Substitutions in a nanobody against a bacterial cupin domain

The target is a cupin domain-containing protein from bacteria. The site takes in a stretch running from A15 to Y20, the strand residues Y34 and F100, a loop bearing T43, Q44, Q45 and H47, and E104 and A108 near the C-terminus.

The binder is a 125-residue nanobody, numbered sequentially along its chain rather than by an antibody scheme. All structures and outcomes here are computed, not measured, and real binding may differ.

Target sequence: MNIFRLQQLTAEQAAGGRRYLEFLRASSLSAGLYVLPVSAIDTQQPHTEDEVYYVVQGRGMVQVASENRAIEPGTTIFVPARVAHRFHTITEELVLLVFFAPAEGSRAAS

Starting nanobody: QVQLQESGGGLVQAGGSLRLSCAASGGTVSTLAMGWFRQAPGKEREFVAASSRNGGSTYYADSVRGRFTISRDNAKNTVYLEMNSLKPEDTAVYYCAANRTNHLDYTVPREYIFWGQGTQVTVSS

A model of the two together, with the target as the first chain:
């Protein structure tokens, strides 16, 4: 049984120093913790899988295709496969849970 | 589990060209964000070039833009760094690096999880 606690994930992400910490990978889904500091530039590229973000902490904006929306803790965002998106105008450090279906990158070669 | 092995380094005269290869095993390069870094003696590892998964976007350090090209051959599970118009200051050990996610700052070495052992490039004047 794999249990993932936010405090432990956050500590691991901080210790590793990477913006993104993948903590779960199966064929049908993957999950990670994505941390963006205030004023960070989100340089991510469209991914080949459907994606859901959940905002754990922080405040900023998200652009999905041509639409922009303010985000705050408790916000859930669905981004369809291959749709360009980015977080921007980050005024409080963003801590995001990220879920892919299927696992991130698994459809990249097709 | 992803393992990376660089090759193609060597000695070349200034103005010359060289192509580095980064062969992957235990993973598929098309599903990886890939980066090239270099380290000269006594210096910190510096960013050279990177490619997002699927080759959708490429990034270059200002010092190599227009001279170096990152590319992929998915059939050979290999990423290349084509280096043209080489200068003595390009002399370094070149490292290939990877991560499974596109959620990274491509220019920062710490963002990458998997690393090769490096290949020496020496550019003589």
């Amino acid at each position: 049984m794999n249990i993932f606690r936010l405090q432990q994930l956050t500590a691991e992400q901080a210790a590793g120093g990477r913006r993104y910490l993948e903590f779960l990978r199966a064929s049908s889904l993957s999950a990670g913790l994505y941390v963006l500091p205030v004023s960070a530039i989100d340089t991510q590229q469209p991914h080949t899988e459907d994606e859901v973000y959940y905002v754990v902490q922080g405040r900023g904006m998200v652009q999905v295709a041509s639409e922009n929306r303010a985000i705050e803790p408790g916000t859930t965002i669905f981004v369809p496969a291959r749709v360009a998106h980015r977080f921007h105008t980050i005024t409080e450090e963003l801590v995001l849970l990220v879920f892919f279906a299927p696992a991130e990158g698994s459809r990249a070669a097709s | 589990q992803v393992q990376l092995q660089e090759s193609g380094g060597g000695l070349v005269q200034a103005g010359g060209s060289l192509r580095l290869s980064c062969a992957a095993s235990g993973g598929t390069v098309s599903t990886l964000a890939m980066g090239w870094f270099r380290q000269a003696p006594g210096k910190e590892r510096e960013f050279v070039a990177a490619s997002s998964r699927n080759g959708g976007s490429t990034y270059y350090a200002d010092s190599v833009r227009g001279r170096f090209t990152i590319s992929r051959d998915n059939a050979k599970n290999t990423v290349y760094l084509e280096m043209n118009s080489l200068k003595p200051e390009d002399t370094a050990v070149y490292y290939c690096a990877a991560n499974r996610t596109n959620h990274l700052d491509y220019t920062v070495p710490r963002e990458y999880i998997f690393w090769g052992q490096g290949t020496q490039v020496t550019v003589s004047s």

At the start, CDR3 supplies most of the interface. Its H103 lies among the target's aromatic residues, while its R110, E111 and I113 meet the target between A15 and R19. In CDR2, S52, S57 and Y59 contact target Q45, and R53 forms a salt bridge with target E104. Each round modifies the working design, meaning the best so far, and is judged against it.

Round 1 substitutes H to L at position 103 in CDR3, which is predicted to strengthen binding. The histidine rested against target Y20, Y34 and F100 and hydrogen bonded to Q44, E51 and Y53. Leucine gives up those bonds but keeps the aromatic neighbors and adds packing against target Q44 and H47. Binder Y59 also gains a hydrogen bond to the backbone of target T43. A nonpolar side chain probably suits this ring-lined pocket because it costs less to take out of water. L103 enters the working design.

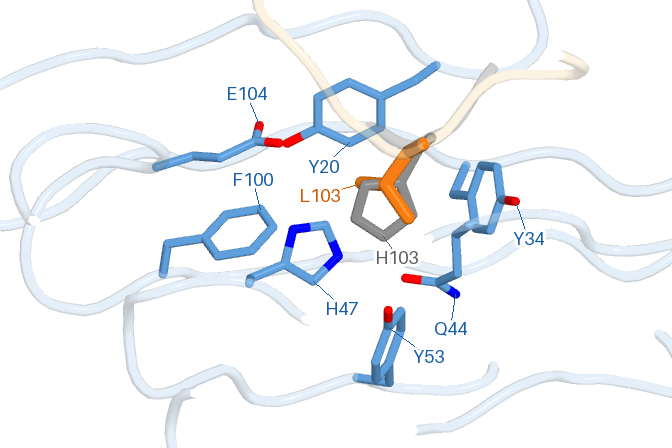
H to L at position 103, with the old side chain in gray, the new one in orange, and target residues including Y20, Y34 and F100 in blue. The close-ups each come from a single predicted structure, whose polar contacts are dashed; a bond that most other predictions lack is treated as absent in the text.

Round 2 tries N to K at position 54 in CDR2 and performs about the same in silico. The asparagine only grazed target T48 and A108, whereas lysine lies against A108 and hydrogen bonds to the backbone of target S110. A bond between a flexible side chain and the very end of the target chain may be worth little. N54 stays.

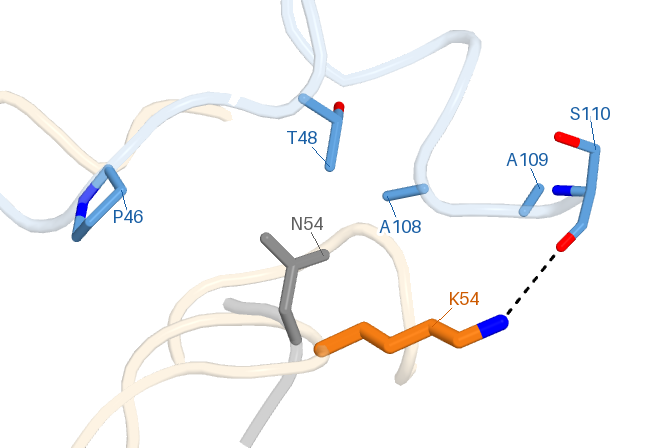
N to K at position 54, with target T48, A108 and S110.

In round 3, L to F at position 103 is predicted to destabilize the complex severely. Leucine fitted among target Y20, Y34, Q44, H47 and F100, but with phenylalanine the model cannot place the nanobody reliably. Both residues are hydrophobic, so the larger, rigid ring is probably the wrong size or shape for the pocket.

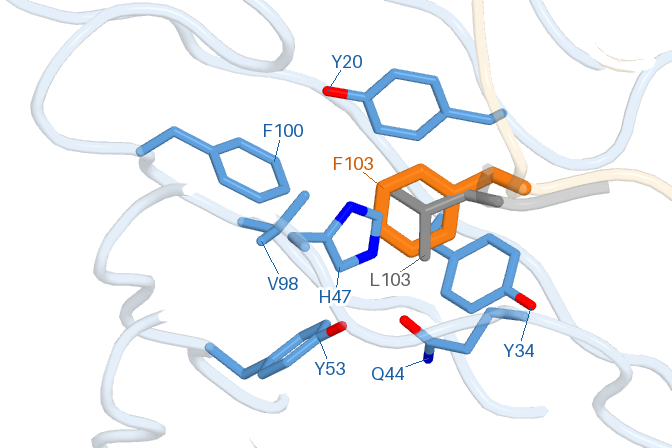
L to F at position 103, with target Y20, Y34, H47 and F100.

Round 4 combines Y to D at position 59, D to F at position 105 and I to V at position 113. The variant underperforms badly in silico and has no dependable binding mode. In the working design, Y59 hydrogen bonds to target Q45 and the T43 backbone, D105 forms a salt bridge with target R19, and I113 leans on target R18. Removing the charge pair is a plausible cause, but the three effects cannot be separated.

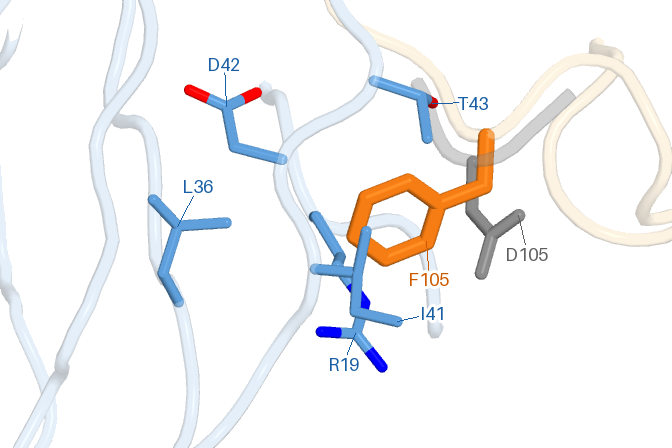
D to F at position 105, with target R19, L36 and T43.

Round 5 brings A to Y at position 33, N to D at position 102 and I to E at position 113, which together are predicted to strengthen binding greatly. N102 lay against target Q45 and used its backbone to hydrogen bond to target E104. D102 instead settles against target Q44 and H47, with hydrogen bonds to H47 and the Q45 backbone. A carboxylate is a good acceptor for such donors. In CDR1, Y33 brushes target T43 where alanine had no stable contact, and E113 touches target R18 more lightly than isoleucine did.

Elsewhere, binder Y112 gains a backbone hydrogen bond to target R18, while S52 and S57 let go of target Q45 and R53 stops packing against target E104. The contacts suggest D102 as the main contributor, but no substitution is tested alone. All three join the working design.

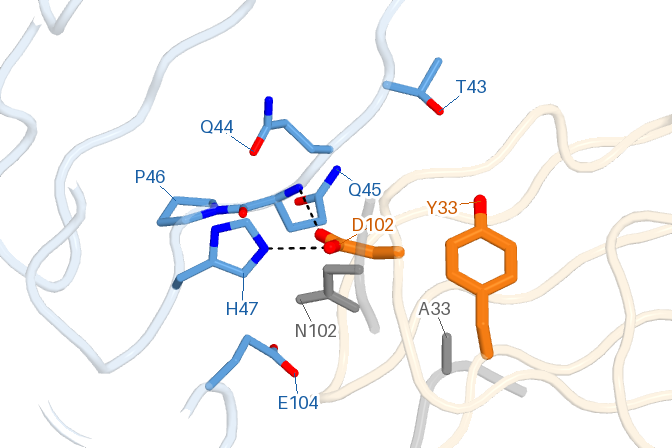
N to D at position 102 and A to Y at position 33, with target T43, Q44, Q45 and H47.

With D to G at position 105, round 6 is predicted to weaken binding sharply. The aspartate packed against target R19 and paired with its charge. Glycine can do neither, and no reliable complex emerges. The lost salt bridge is a likely reason, though glycine may also loosen CDR3.

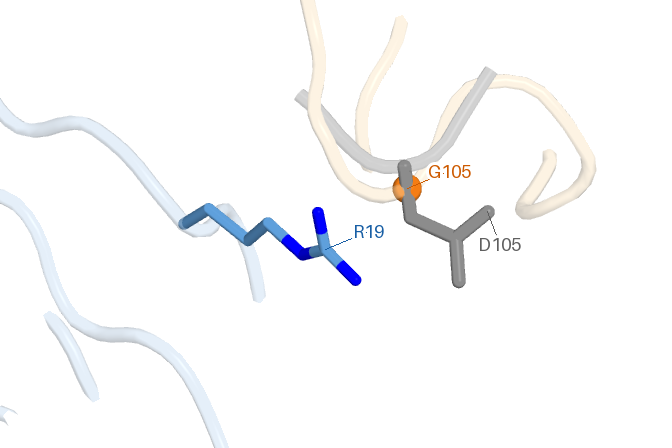
D to G at position 105, overlaid on the earlier design's pose, with target R19.

Round 7, Y to A at position 106 in CDR3, underperforms by a wide margin in silico. The tyrosine rested on target T43, and alanine keeps no lasting contact. Binder S52 and S57 return to target Q45 and Y59 packs against T43, but Y112 loses its backbone bond to target R18. The tyrosine may therefore support the loop's position as well as cover T43.

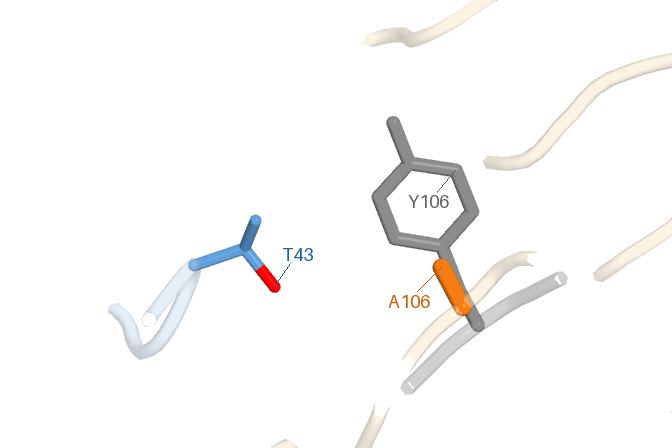
Y to A at position 106, with target T43.

Round 8 substitutes R to D at position 110 in CDR3 and is predicted to destabilize the complex. The arginine hydrogen bonded to the backbone of target A15 and G16. Aspartate keeps only the bond from its own backbone to target R18. Backbone carbonyls at the end of a helix welcome a long, positive donor, which probably explains why a short acid does less well.

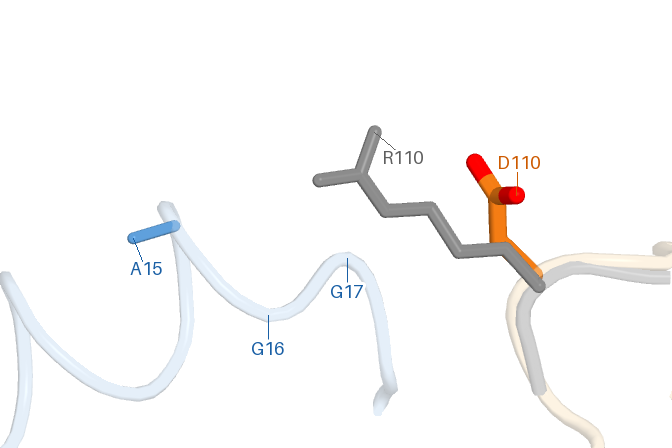
R to D at position 110, with target A15, G16 and G17.

Round 9 makes R to W at position 53, G to S at position 56 and L to I at position 103. The set is predicted to weaken binding greatly, leaving the nanobody without a trustworthy placement. Tryptophan cannot replace the salt bridge from R53 to target E104, and serine adds a side chain where G56 skimmed target Q45. Isoleucine branches closer to the backbone than leucine and may fit differently against target Y20, Y34 and Q44. Any of these could be responsible.

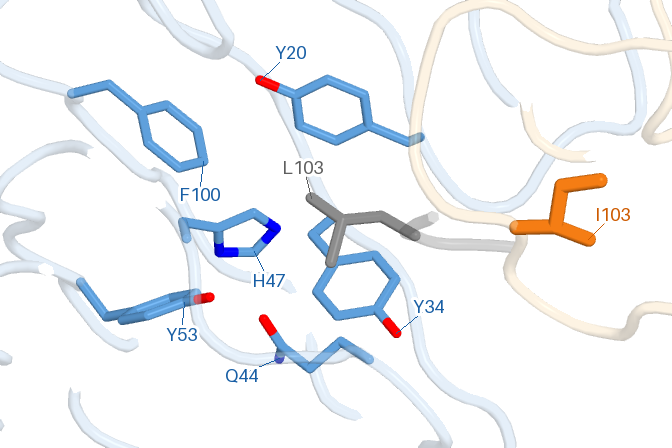
L to I at position 103, overlaid on the earlier design's pose, with target Y20, Y34 and Q44.

In round 10, D to E at position 105, Y to Q at position 112 and E to Y at position 113 underperform heavily in silico, and the binding mode becomes uncertain. Glutamate keeps the charge that paired D105 with target R19 but carries it farther out. Y112 bonded to target R18 through its backbone, and E113 hardly met that residue. Keeping an acid at 105 is not enough in this combination, although glutamate itself may not be at fault.

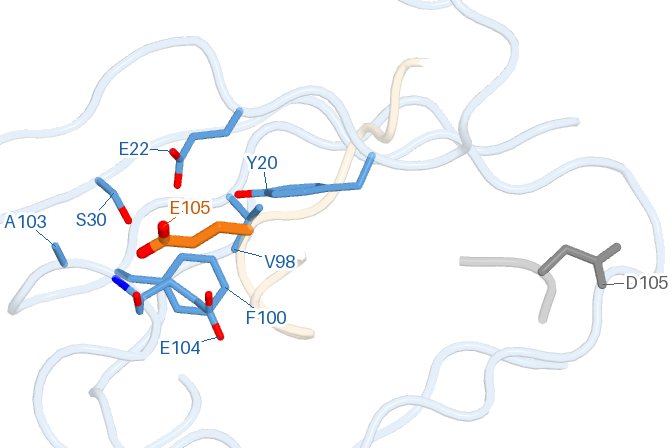
D to E at position 105, overlaid on the earlier design's pose, with target Y20, E22 and F100.

Round 11 joins D to H at position 102, L to V at position 103 and Y to T at position 106, and is predicted to destabilize the complex severely. No credible arrangement is found. The variant removes the carboxylate that bonded to target Q45 and H47, and shrinks the side chains that met target Y20, Y34 and Q44 (from 103) and T43 (from 106). These losses may well add up.

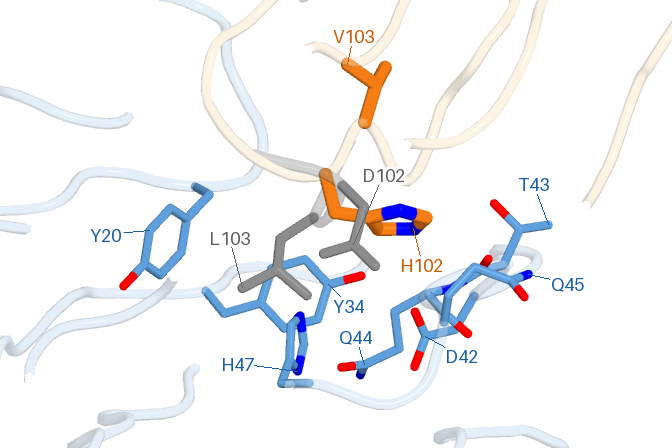
D to H at position 102 and L to V at position 103, overlaid on the earlier design's pose, with target Y20, Y34, Q45 and H47.

Round 12 tests D to R at position 102, L to H at position 103 and E to D at position 111. Binding is predicted to weaken greatly, with no reliable placement. Arginine puts a long donor where a short acceptor met the target's Q45 and H47, and histidine makes the pocket residue polar. E111 lay along target R18 and R19 and bonded to the R19 backbone, which the shorter aspartate may not reach. The share of each is unknown.

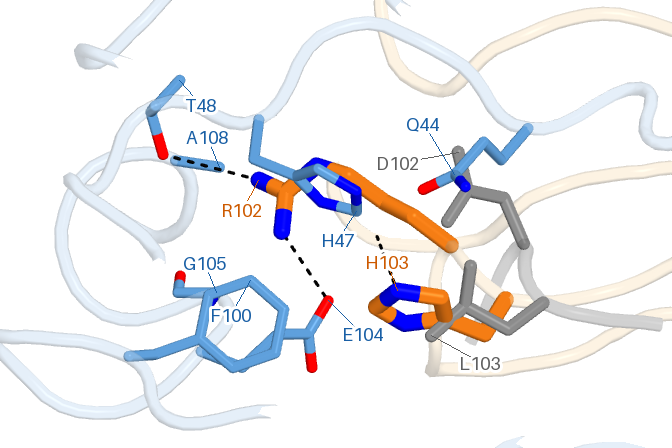
D to R at position 102 and L to H at position 103, with target Q44, H47 and F100.

Round 13, D to S at position 105, falls far short of the working design in silico and yields no dependable complex. Serine is small and polar but cannot form the salt bridge with target R19. Since it fares like glycine, the lost charge pair is a likelier explanation than added flexibility alone.

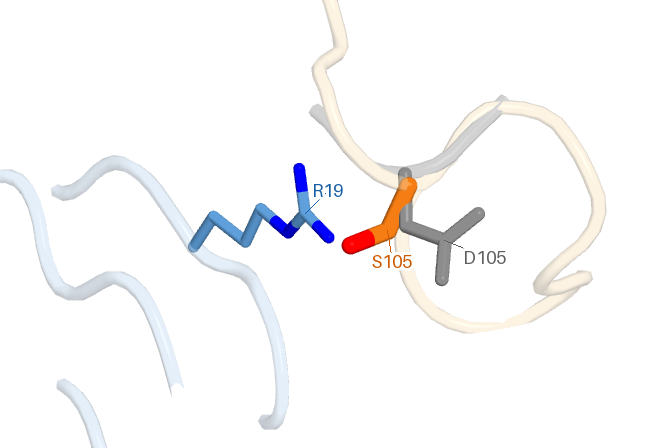
D to S at position 105, overlaid on the earlier design's pose, with target R19.

For round 14, the substitutions are L to P at position 104, Y to H at position 106 and E to N at position 113. They are predicted to destabilize the complex greatly, and the nanobody's position is left unresolved. L104 had only glancing contact with target R19, Y34 and T43, as did E113 with target R18, while Y106 packed against T43. Proline may distort CDR3 and histidine offers a smaller ring, but neither effect is isolated.

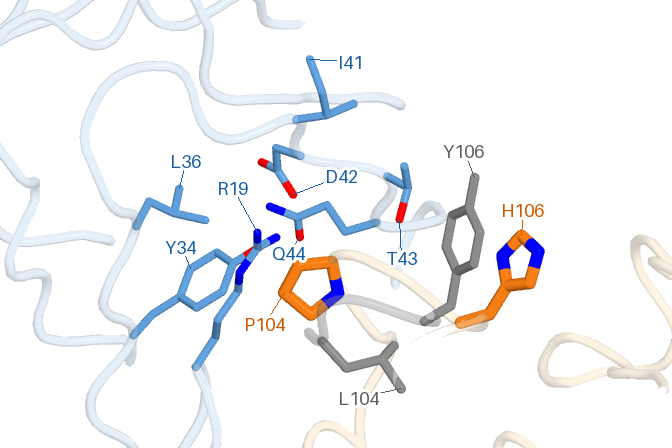
L to P at position 104 and Y to H at position 106, with target R19, Y34 and T43.

Round 15 makes L to T at position 104 alone, and is predicted to weaken binding drastically. Again no reliable complex forms in the model. The leucine's faint contacts with target R19, Y34 and T43 do not explain so large an effect. It may help shape the loop between binder L103 and D105.

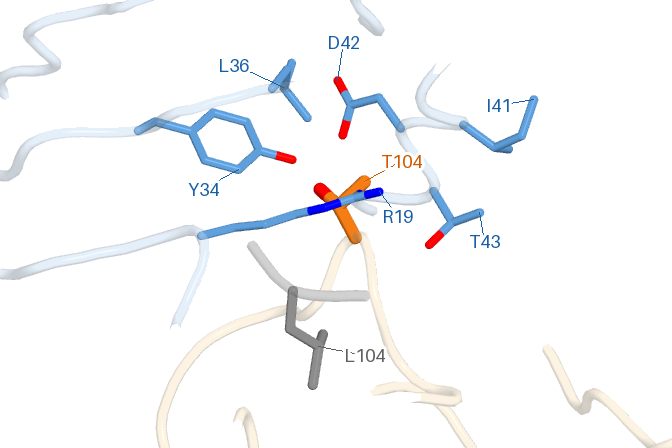
L to T at position 104, overlaid on the earlier design's pose, with target R19, Y34 and T43.

Round 16 combines Y to A at position 33, Y to W at position 106 and E to L at position 113, and underperforms substantially in silico. Alanine loses the light touch on target T43, tryptophan keeps the packing on T43 and adds a hydrogen bond to it, and leucine packs against target R18. Binder S52 and S57 regain target Q45, and Y59 bonds to the T43 backbone. However, the unchanged D102 loses its bond to the target's Q45 backbone and its hold on H47. The new contacts apparently fail to make up for that loss.

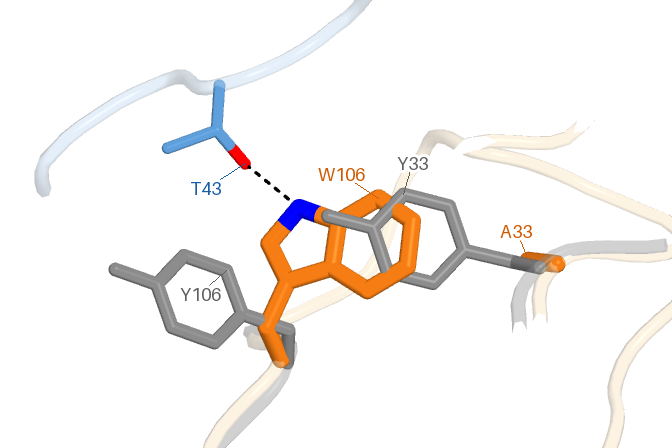
Y to W at position 106 and Y to A at position 33, with target T43.

In round 17, L to H at position 103 is predicted to weaken binding. Histidine keeps leucine's packing against target Y20, Y34 and Q44, adds F100, and hydrogen bonds to target Q44 and Y53. Binder S52 and S57 again reach target Q45, and E111 gains a salt bridge with target R19. Despite these additions, the result agrees with round 1, suggesting that burying a polar ring costs more than its bonds return.

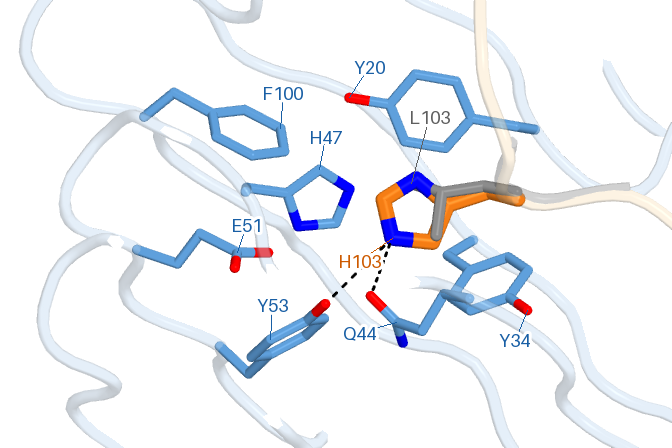
L to H at position 103, with target Y20, Y34, Q44, Y53 and F100.

The best design overall is the one from round 5, carrying Y33, D102, L103 and E113. It greatly outperforms the starting nanobody in silico, and its interface is modelled with confidence.

Final nanobody: QVQLQESGGGLVQAGGSLRLSCAASGGTVSTLYMGWFRQAPGKEREFVAASSRNGGSTYYADSVRGRFTISRDNAKNTVYLEMNSLKPEDTAVYYCAANRTDLLDYTVPREYEFWGQGTQVTVSS

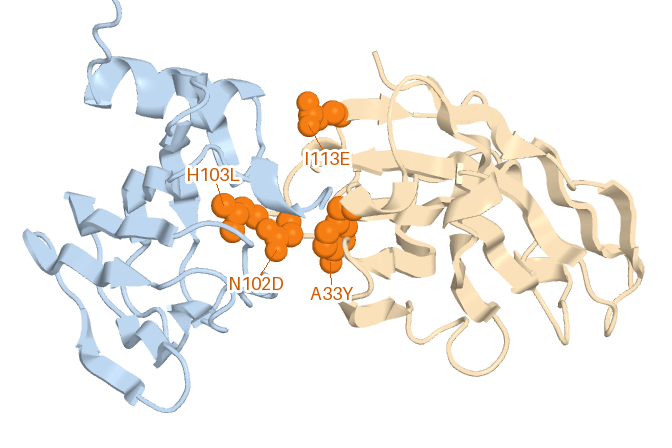
The whole final complex, with the target in pale blue, the binder in pale orange and the side chains that differ from the start as orange spheres.

Against this target, the predictions favor an interface carried by CDR3. The clearest preferences are leucine at binder position 103 for the pocket at target Y20, Y34 and Q44, aspartate at 105 for target R19, tyrosine at 106 against target T43, and arginine at 110 for the backbone of target A15 and G16. Leucine at 104 is also favored despite its slight contact. Aspartate at 102, bonded to target Q45 and H47, looks valuable, though it arrives together with Y33 and E113. Binder T101 on target Y20, E111 and Y112 along target R18 and R19, and R53 paired with target E104 complete the interface, but are never tested singly.

The predictions argue against phenylalanine or histidine at 103, threonine at 104, a small neutral residue at 105, alanine at 106 and aspartate at 110. They also caution against choosing a design for its extra contacts, since new hydrogen bonds at the edge of the site or inside the pocket do not by themselves improve predicted binding.